The binder, a nanobody (VHH), covered a surface made mostly of loops, with parts of helices and a strand, on a rhodanese domain-containing protein from unclassified Gammaproteobacteria. This surface mixed charged side chains, nonpolar patches and exposed backbone. All structures and outcomes described here came from computational prediction, and none was measured in a laboratory.

Target sequence, which may represent one domain of the protein: MLKTLMFVPMFCMAFSAFAETKAPEFIDGTKRVTAEEVVELATNTPDLIIIDARKTSDRESAGWIEGSVGLPDYDTDAESLARHVPSKATPVLFYCNGVKCGRSVKSSKIAIESGYKNIYWFRGGWEEWTEKGMPETH

Starting binder sequence: EVQLVESGGGLVQPGGSLRLSCVGSGRTFRNYITGWYRQAPGQEPEFLARITSLGSTAYADSVKGRFTISRDLAKSTVYLQMDYLKPEDTAVYYCNAFDGWSSDAAWGQGTQVTVSS

Predicted complex (target, then binder):
Amino acid sequence: MLKTLMFVPMFCMAFSAFAETKAPEFIDGTKRVTAEEVVELATNTPDLIIIDARKTSDRESAGWIEGSVGLPDYDTDAESLARHVPSKATPVLFYCNGVKCGRSVKSSKIAIESGYKNIYWFRGGWEEWTEKGMPETH
Amino acid sequence: EVQLVESGGGLVQPGGSLRLSCVGSGRTFRNYITGWYRQAPGQEPEFLARITSLGSTAYADSVKGRFTISRDLAKSTVYLQMDYLKPEDTAVYYCNAFDGWSSDAAWGQGTQVTVSS
Repeated sequence: MLKTLMFVPMFCMAFSAFAETKAPEFIDGTKRVTAEEVVELATNTPDLIIIDARKTSDRESAGWIEGSVGLPDYDTDAESLARHVPSKATPVLFYCNGVKCGRSVKSSKIAIESGYKNIYWFRGGWEEWTEKGMPETH
Repeated sequence: EVQLVESGGGLVQPGGSLRLSCVGSGRTFRNYITGWYRQAPGQEPEFLARITSLGSTAYADSVKGRFTISRDLAKSTVYLQMDYLKPEDTAVYYCNAFDGWSSDAAWGQGTQVTVSS
């Protein structure tokens, strides 16, 4: 039988079993932070810039972290970062929807390549923020 | 698209005070994060103060207790009150605004502050 065949074919592979990859556990050149650490940073680091790398529609429909700036990954490059993060030493934090979201990974890597020296990455993102009951801005 | 214009800079003696204004045109400031930075020649921009769309403020340690950020939403204006000025405060002062809904960022042209006897 068959079938399986499955199909099988191929095998092809349950490659699709790998298609739901999560963002890496860490990104060299960043400091990974939790929702609680984001709150601590925002309180104790006055010049911190928090960048929401989600699509604009997700930010508008779901809400955002207070004081964060919307800059989707597809609008992020060296020039747009410079307009939003005035100095390479300015602490900057990137987030998106959560552990399955690659947008903040892409934006963080662009910031690393652009020479930013104080990069934080909130891997758990909006999902962790809301799951932990943190304040939401609309 | 918002356009920002700073004013209120000038020459002042040490210990003096100045009030900078940043007037926005176009959209209202209600949903903007606005702030002040300064830059001396050959230096990176230095963060001074920020006020969020909800009214929360933050200050750099170098100016806390001497500088106060405020805003008047009806006039689309952000202010920086600067007291007890020192020669080290000499710089070009810039305001900026980030629209909380879009990726737009705006910067003013800058206003010179010179603290000298």

Residues were numbered sequentially along each chain, not by an antibody scheme. In the starting design, the binder's CDR2 loop met target Pro46, Leu48 and Glu66, while CDR3 reached from target Arg59, Glu60 and Trp64 to Arg83 and His84. The binder's framework also took part, with Tyr37, Pro45 and Trp107 gathered around target Pro86. Each variant was built on the best design so far, the incumbent, and compared with it.

The swap Gly100→Leu in CDR3 came out far behind in the prediction. The glycine backbone had formed a hydrogen bond with target Arg59, whereas the leucine variant could not be placed on the target with confidence. Leucine may have fitted poorly in this part of the loop, but there were no reliable contacts to confirm that. The starting design remained the incumbent.

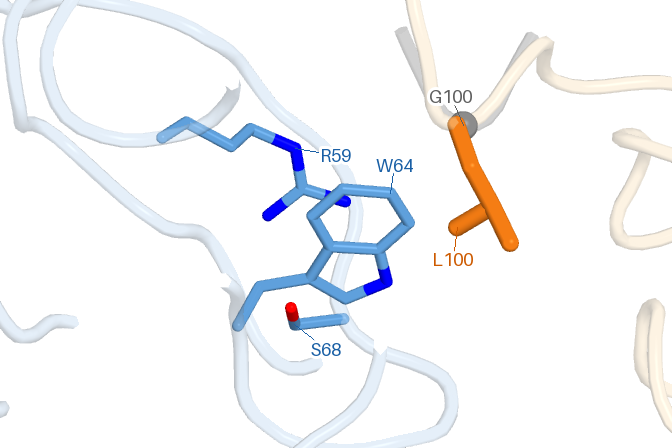
Gly100→Leu is overlaid on the earlier design's pose, with the old residue in gray, the new side chain in orange and target Arg59, Trp64 and Ser68 in blue. Throughout, dashed lines are the polar contacts of just the one model drawn; the description keeps to bonds found in a majority of the models.

Leu54→Arg/Ser102→Thr was predicted to be harmless, with no clear benefit. In CDR2, Leu54 had rested against target Glu66; arginine kept that contact, added a salt bridge to it and reached target Thr137. Binder Glu44 also met target Ser87, while position 102 in CDR3 only grazed target Gly70 with either side chain. The new charge pair may have done little more than repay the cost of displacing water, and the swaps were not kept.

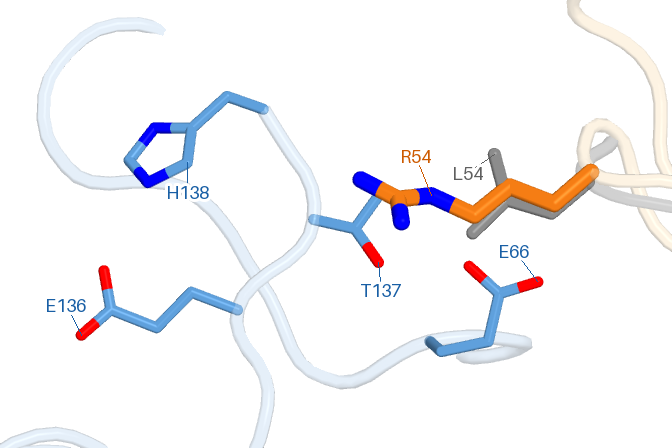
Leu54→Arg is shown with target Glu66, Glu136, Thr137 and His138.

Phe98→Leu/Trp101→Arg, both in CDR3, was expected to give a stronger binder and became the incumbent. Leucine lay against target Val69 and His84 just as phenylalanine had, so those contacts did not require an aromatic ring. Arginine retained tryptophan's contact with target Trp64 but not the one with Glu60. The contacts did not explain the gain, and neither swap could be credited alone.

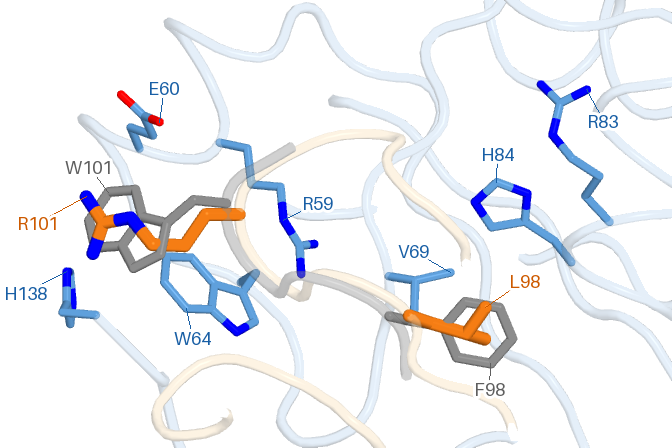
Phe98→Leu/Trp101→Arg is shown among target residues including Glu60, Trp64, Val69 and His84.

The prediction put Thr52→Leu/Asp99→Ala/Ala105→Glu far behind, and it was discarded. Lacking a hydroxyl, leucine in CDR2 could only lean on target Glu66, to which threonine had been hydrogen-bonded. In CDR3, position 99 remained in marginal contact, Glu105 added a salt bridge to target Arg83, and the Gly100 backbone bonded to target Trp64. However, binder Leu98 lost target His84, and binder Ser103 lost both its backbone bond to His84 and its contact with target Leu71. The new polar contacts apparently could not offset the losses across both loops.

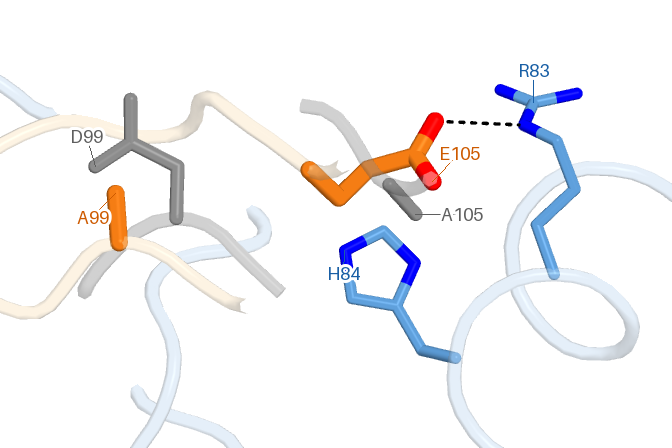
Asp99→Ala and Ala105→Glu are shown with target Arg83 and His84.

Thr34→Gly in CDR1 left the prediction essentially unchanged. Neither residue had a lasting contact with the target. A hydrogen bond appeared elsewhere, between binder Ser103 and target Asp75, but brought no evident advantage, and the incumbent stood.

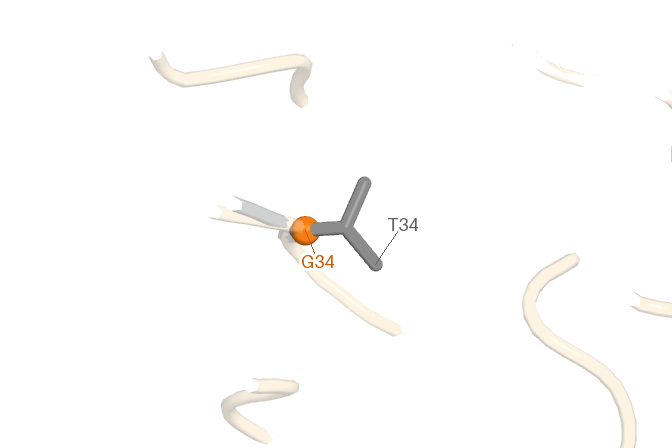
Thr34→Gly is shown with no target residue near enough to be drawn.

Tyr59→Val/Leu98→Gln came out about level in the prediction and was not adopted. Binder position 59, in CDR2, only brushed target Pro46 before and after. Glutamine at 98 stayed against target Val69 and replaced leucine's packing on target His84 with a hydrogen bond, suggesting that this histidine could accept either a nonpolar or a polar neighbor.

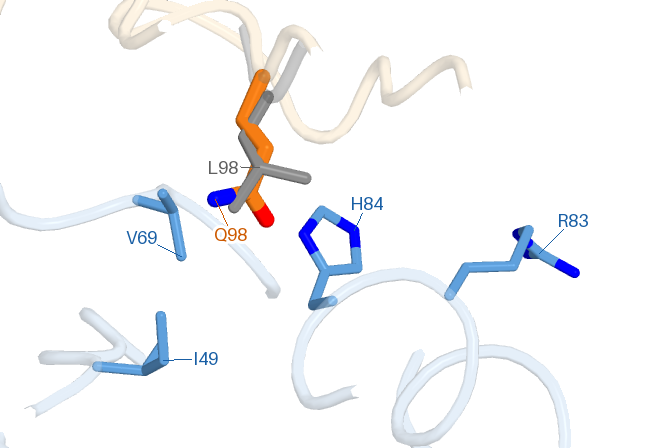
Leu98→Gln is shown with target Ile49, Val69, Arg83 and His84.

Gly100→Val was predicted to be helpful and was carried forward. The backbone hydrogen bond to target Arg59 persisted, and no new contact accounted for the improvement. Valine branches next to the backbone and restricts its motion, so it may have steadied CDR3 in a suitable shape. Leucine, which branches farther out, had evidently not been an equivalent choice.

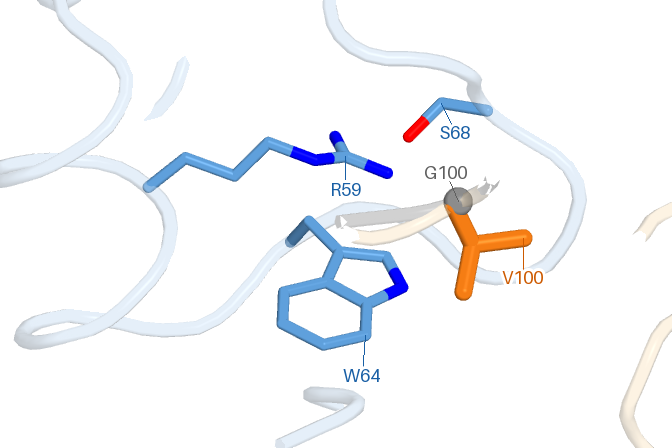
Gly100→Val is shown with target Arg59, Trp64 and Ser68.

Leu98→Phe/Arg101→Trp, which restored the starting aromatics, was expected to hurt. Phenylalanine kept the contacts with target Val69 and His84, tryptophan touched target Glu60 as well as Trp64, and binder Thr52 gained packing against target Glu66. Binder Arg50, however, lost its contact with target Asp47 and its hydrogen bond to the backbone of target Leu48. The bulkier pair may have shifted the binder at CDR2's expense, and the incumbent was retained.

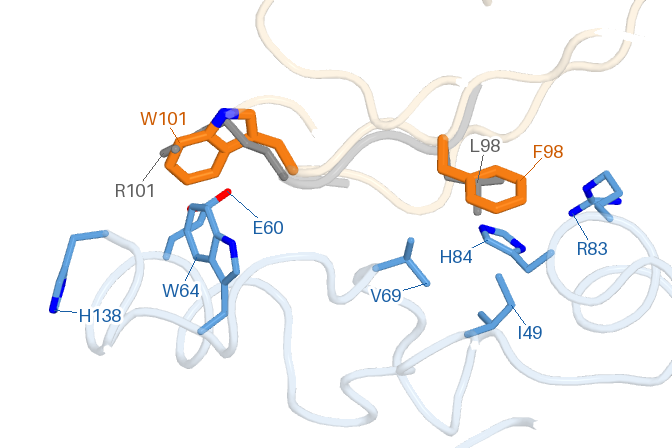
Leu98→Phe/Arg101→Trp is shown among target residues including Glu60, Trp64, Val69 and His84.

Phe29→Leu/Ile33→Val/Asp99→Ser came out ahead in the prediction and became the incumbent. In CDR1, position 29 had no persistent target contact either way, while the shorter side chain at 33 met target Val69 instead of Gly67. Asp99 had only skimmed target Val69 and Gly70, but Ser99 formed a backbone-to-backbone hydrogen bond with Gly70. Binder Arg101 also settled against target Glu60, and binder Ser103 bonded to target Asp75. CDR3 thus seemed better seated, although this variant alone could not assign the credit.

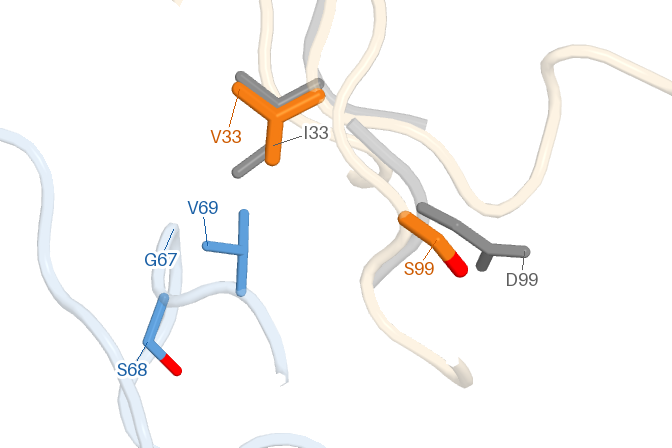
Ile33→Val and Asp99→Ser are shown with target Gly67, Ser68 and Val69.

The single reversal Ser99→Asp was predicted to be harmful, so serine stayed. The backbone bond to target Gly70 disappeared, and binder Arg101 lost both its packing and its salt bridge with target Glu60. This isolated a contribution from position 99. Because the bond to Gly70 involved only backbone atoms, serine probably acted by allowing a close approach of the loop that the larger, charged aspartate disfavored.

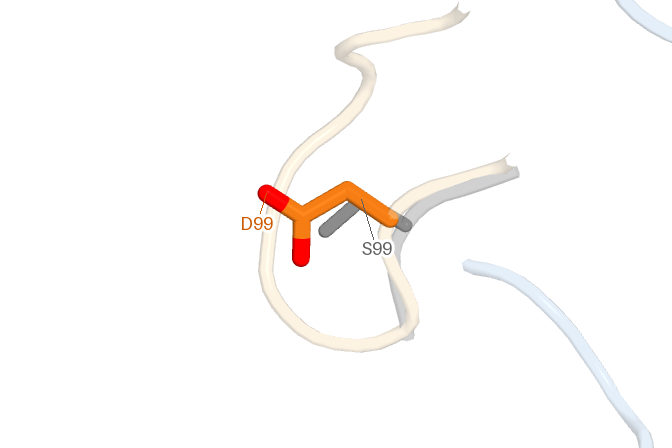
Ser99→Asp is shown without target residues, none being close enough to draw.

Thr28→Ser was expected neither to help nor to hurt. This CDR1 position made no sustained contact with the target in either form, consistent with the loss of a methyl group mattering little. The swap was not retained.

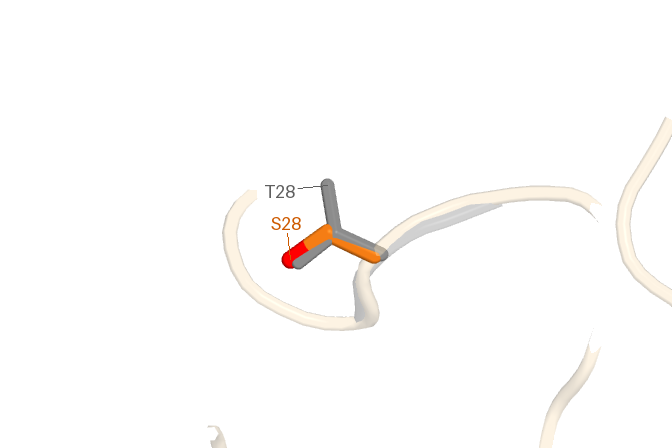
Thr28→Ser is shown with no target residue within drawing range.

Val33→Ala/Arg50→Phe/Ser102→Asp was expected to be a much weaker binder and was dropped. No reliable placement on the target emerged. In the incumbent, Val33 had touched target Val69, Ser102 had grazed target Gly70, and Arg50 had lain against target Asp47 while bonding to the backbone of Pro46 and Leu48. A phenylalanine side chain cannot donate those hydrogen bonds, which offered a plausible cause, though the other swaps may have contributed.

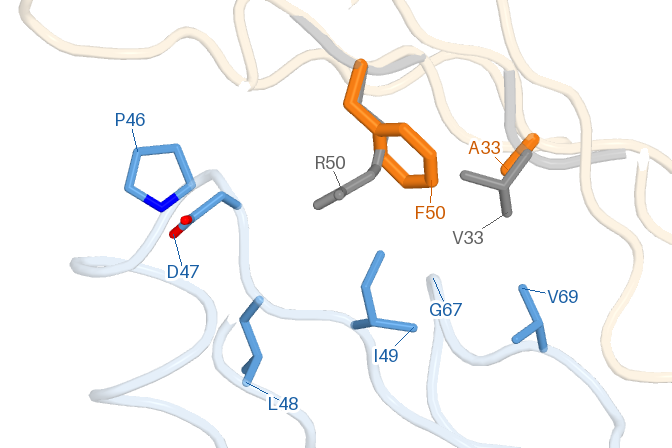
Val33→Ala and Arg50→Phe are overlaid on the earlier design's pose near target Pro46, Asp47, Leu48, Ile49, Gly67 and Val69.

With Leu98→Phe/Ser99→Asp/Arg101→Trp, the design fell far behind in the prediction, leaving the incumbent in place. The aromatics made their earlier contacts and binder Thr52 again pressed on target Glu66, but the backbone bond to target Gly70 and the salt bridge to target Glu60 were gone. Binder Val33, Ser103 and Ala105 also parted from target Val69, Asp75 and Arg83, respectively. The size of the setback was consistent with the separately tested reversals compounding each other.

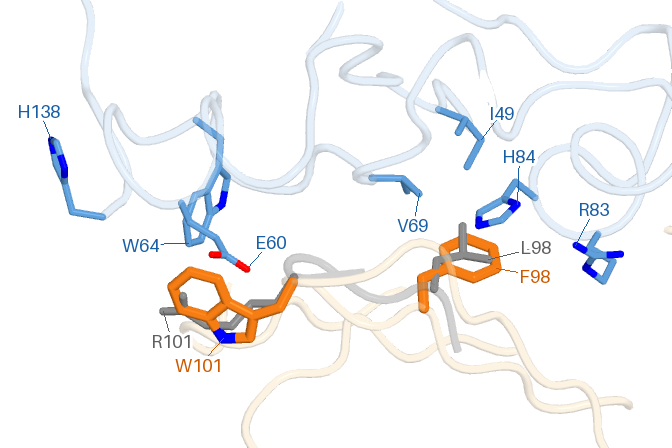
Leu98→Phe and Arg101→Trp are shown with target residues including Glu60, Trp64, Val69, Arg83 and His84.

Arg50→Tyr/Asp104→His was predicted to be very harmful and was rejected. The variant had no dependable modelled position on the target. Asp104 in CDR3 had made only glancing contact with target His84, so the loss of Arg50's hydrogen bonds to the target backbone was the likelier cause. Both aromatic replacements of Arg50 had now accompanied large setbacks, although neither was tested alone.

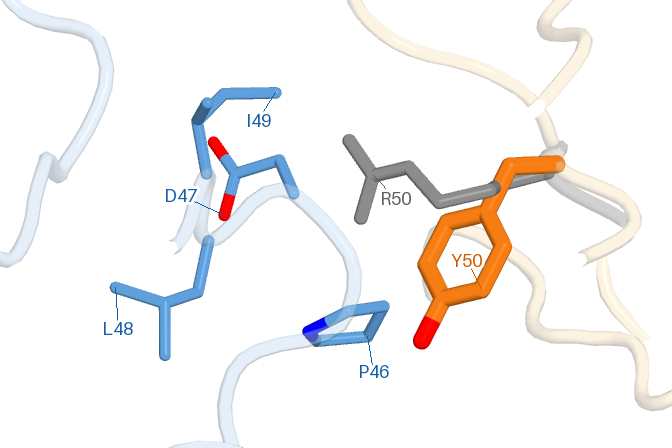
Arg50→Tyr is overlaid on the earlier design's pose beside target Pro46, Asp47, Leu48 and Ile49.

Thr52→His/Val100→Tyr came out behind in the prediction and was not kept. Histidine lost threonine's hydrogen bond to target Glu66 and scarcely reached target Gly67. Tyrosine preserved the backbone bond to target Arg59 and added packing on target Ser68 and Val69, so bulk alone was unlikely to explain leucine's earlier result at position 100. Meanwhile, binder Val33, Leu54 and Ser99 lost their respective interactions with target Val69, Glu66 and Gly70. Either swap could have displaced these neighbors.

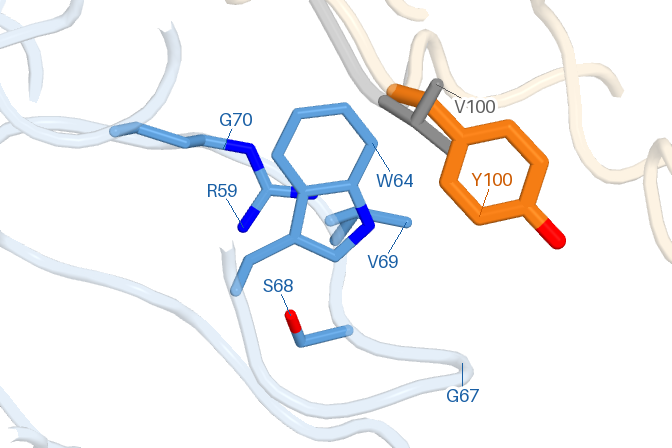
Val100→Tyr is shown with target Arg59, Trp64, Gly67, Ser68, Val69 and Gly70.

The best design overall carried Phe29→Leu/Ile33→Val/Phe98→Leu/Asp99→Ser/Gly100→Val/Trp101→Arg. It was expected to be a much stronger binder than the starting design, and its interface was predicted with confidence.

Final binder sequence: EVQLVESGGGLVQPGGSLRLSCVGSGRTLRNYVTGWYRQAPGQEPEFLARITSLGSTAYADSVKGRFTISRDLAKSTVYLQMDYLKPEDTAVYYCNALSVRSSDAAWGQGTQVTVSS

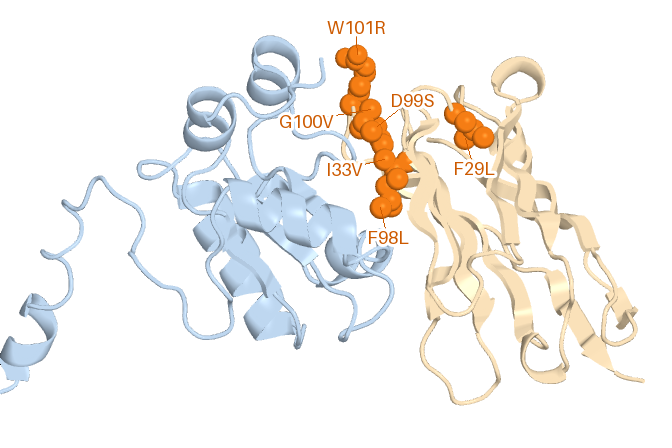
The whole final complex is shown with the target in pale blue, the binder in pale orange and the side chains that differ from the start as orange spheres.

Against this target, the predictions favored a CDR3 that lay close to the exposed backbone. The best-isolated preferences were serine over aspartate at binder position 99, whose backbone bonded to target Gly70, and compact, branched valine over glycine or leucine at 100, beside target Arg59. Leu98 and Arg101 were favored as a pair, providing an aliphatic side chain against target Val69 and His84 and a positive charge at target Glu60; glutamine also appeared tolerable at 98. Binder Ser103 supplied a polar partner for target Asp75, and small Ala105 fitted against target Arg83 and His84.

Outside CDR3, the predictions favored keeping the hydrogen-bond donors Arg50, for the backbone of target Pro46 and Leu48, and Thr52, for target Glu66, although that evidence came from combined swaps. Nonpolar Val33 covered target Val69. The binder's framework contacts, Phe47 on target Pro46 and Asp47 and Tyr37, Pro45 and Trp107 on target Pro86, were retained but never varied. The predictions argued against variants with aromatics at binder position 50, leucine or histidine at 52, aspartate at 99, leucine at 100, or the aromatic pair at 98 and 101. They also disfavored extra salt bridges or packing gained at the cost of existing hydrogen bonds.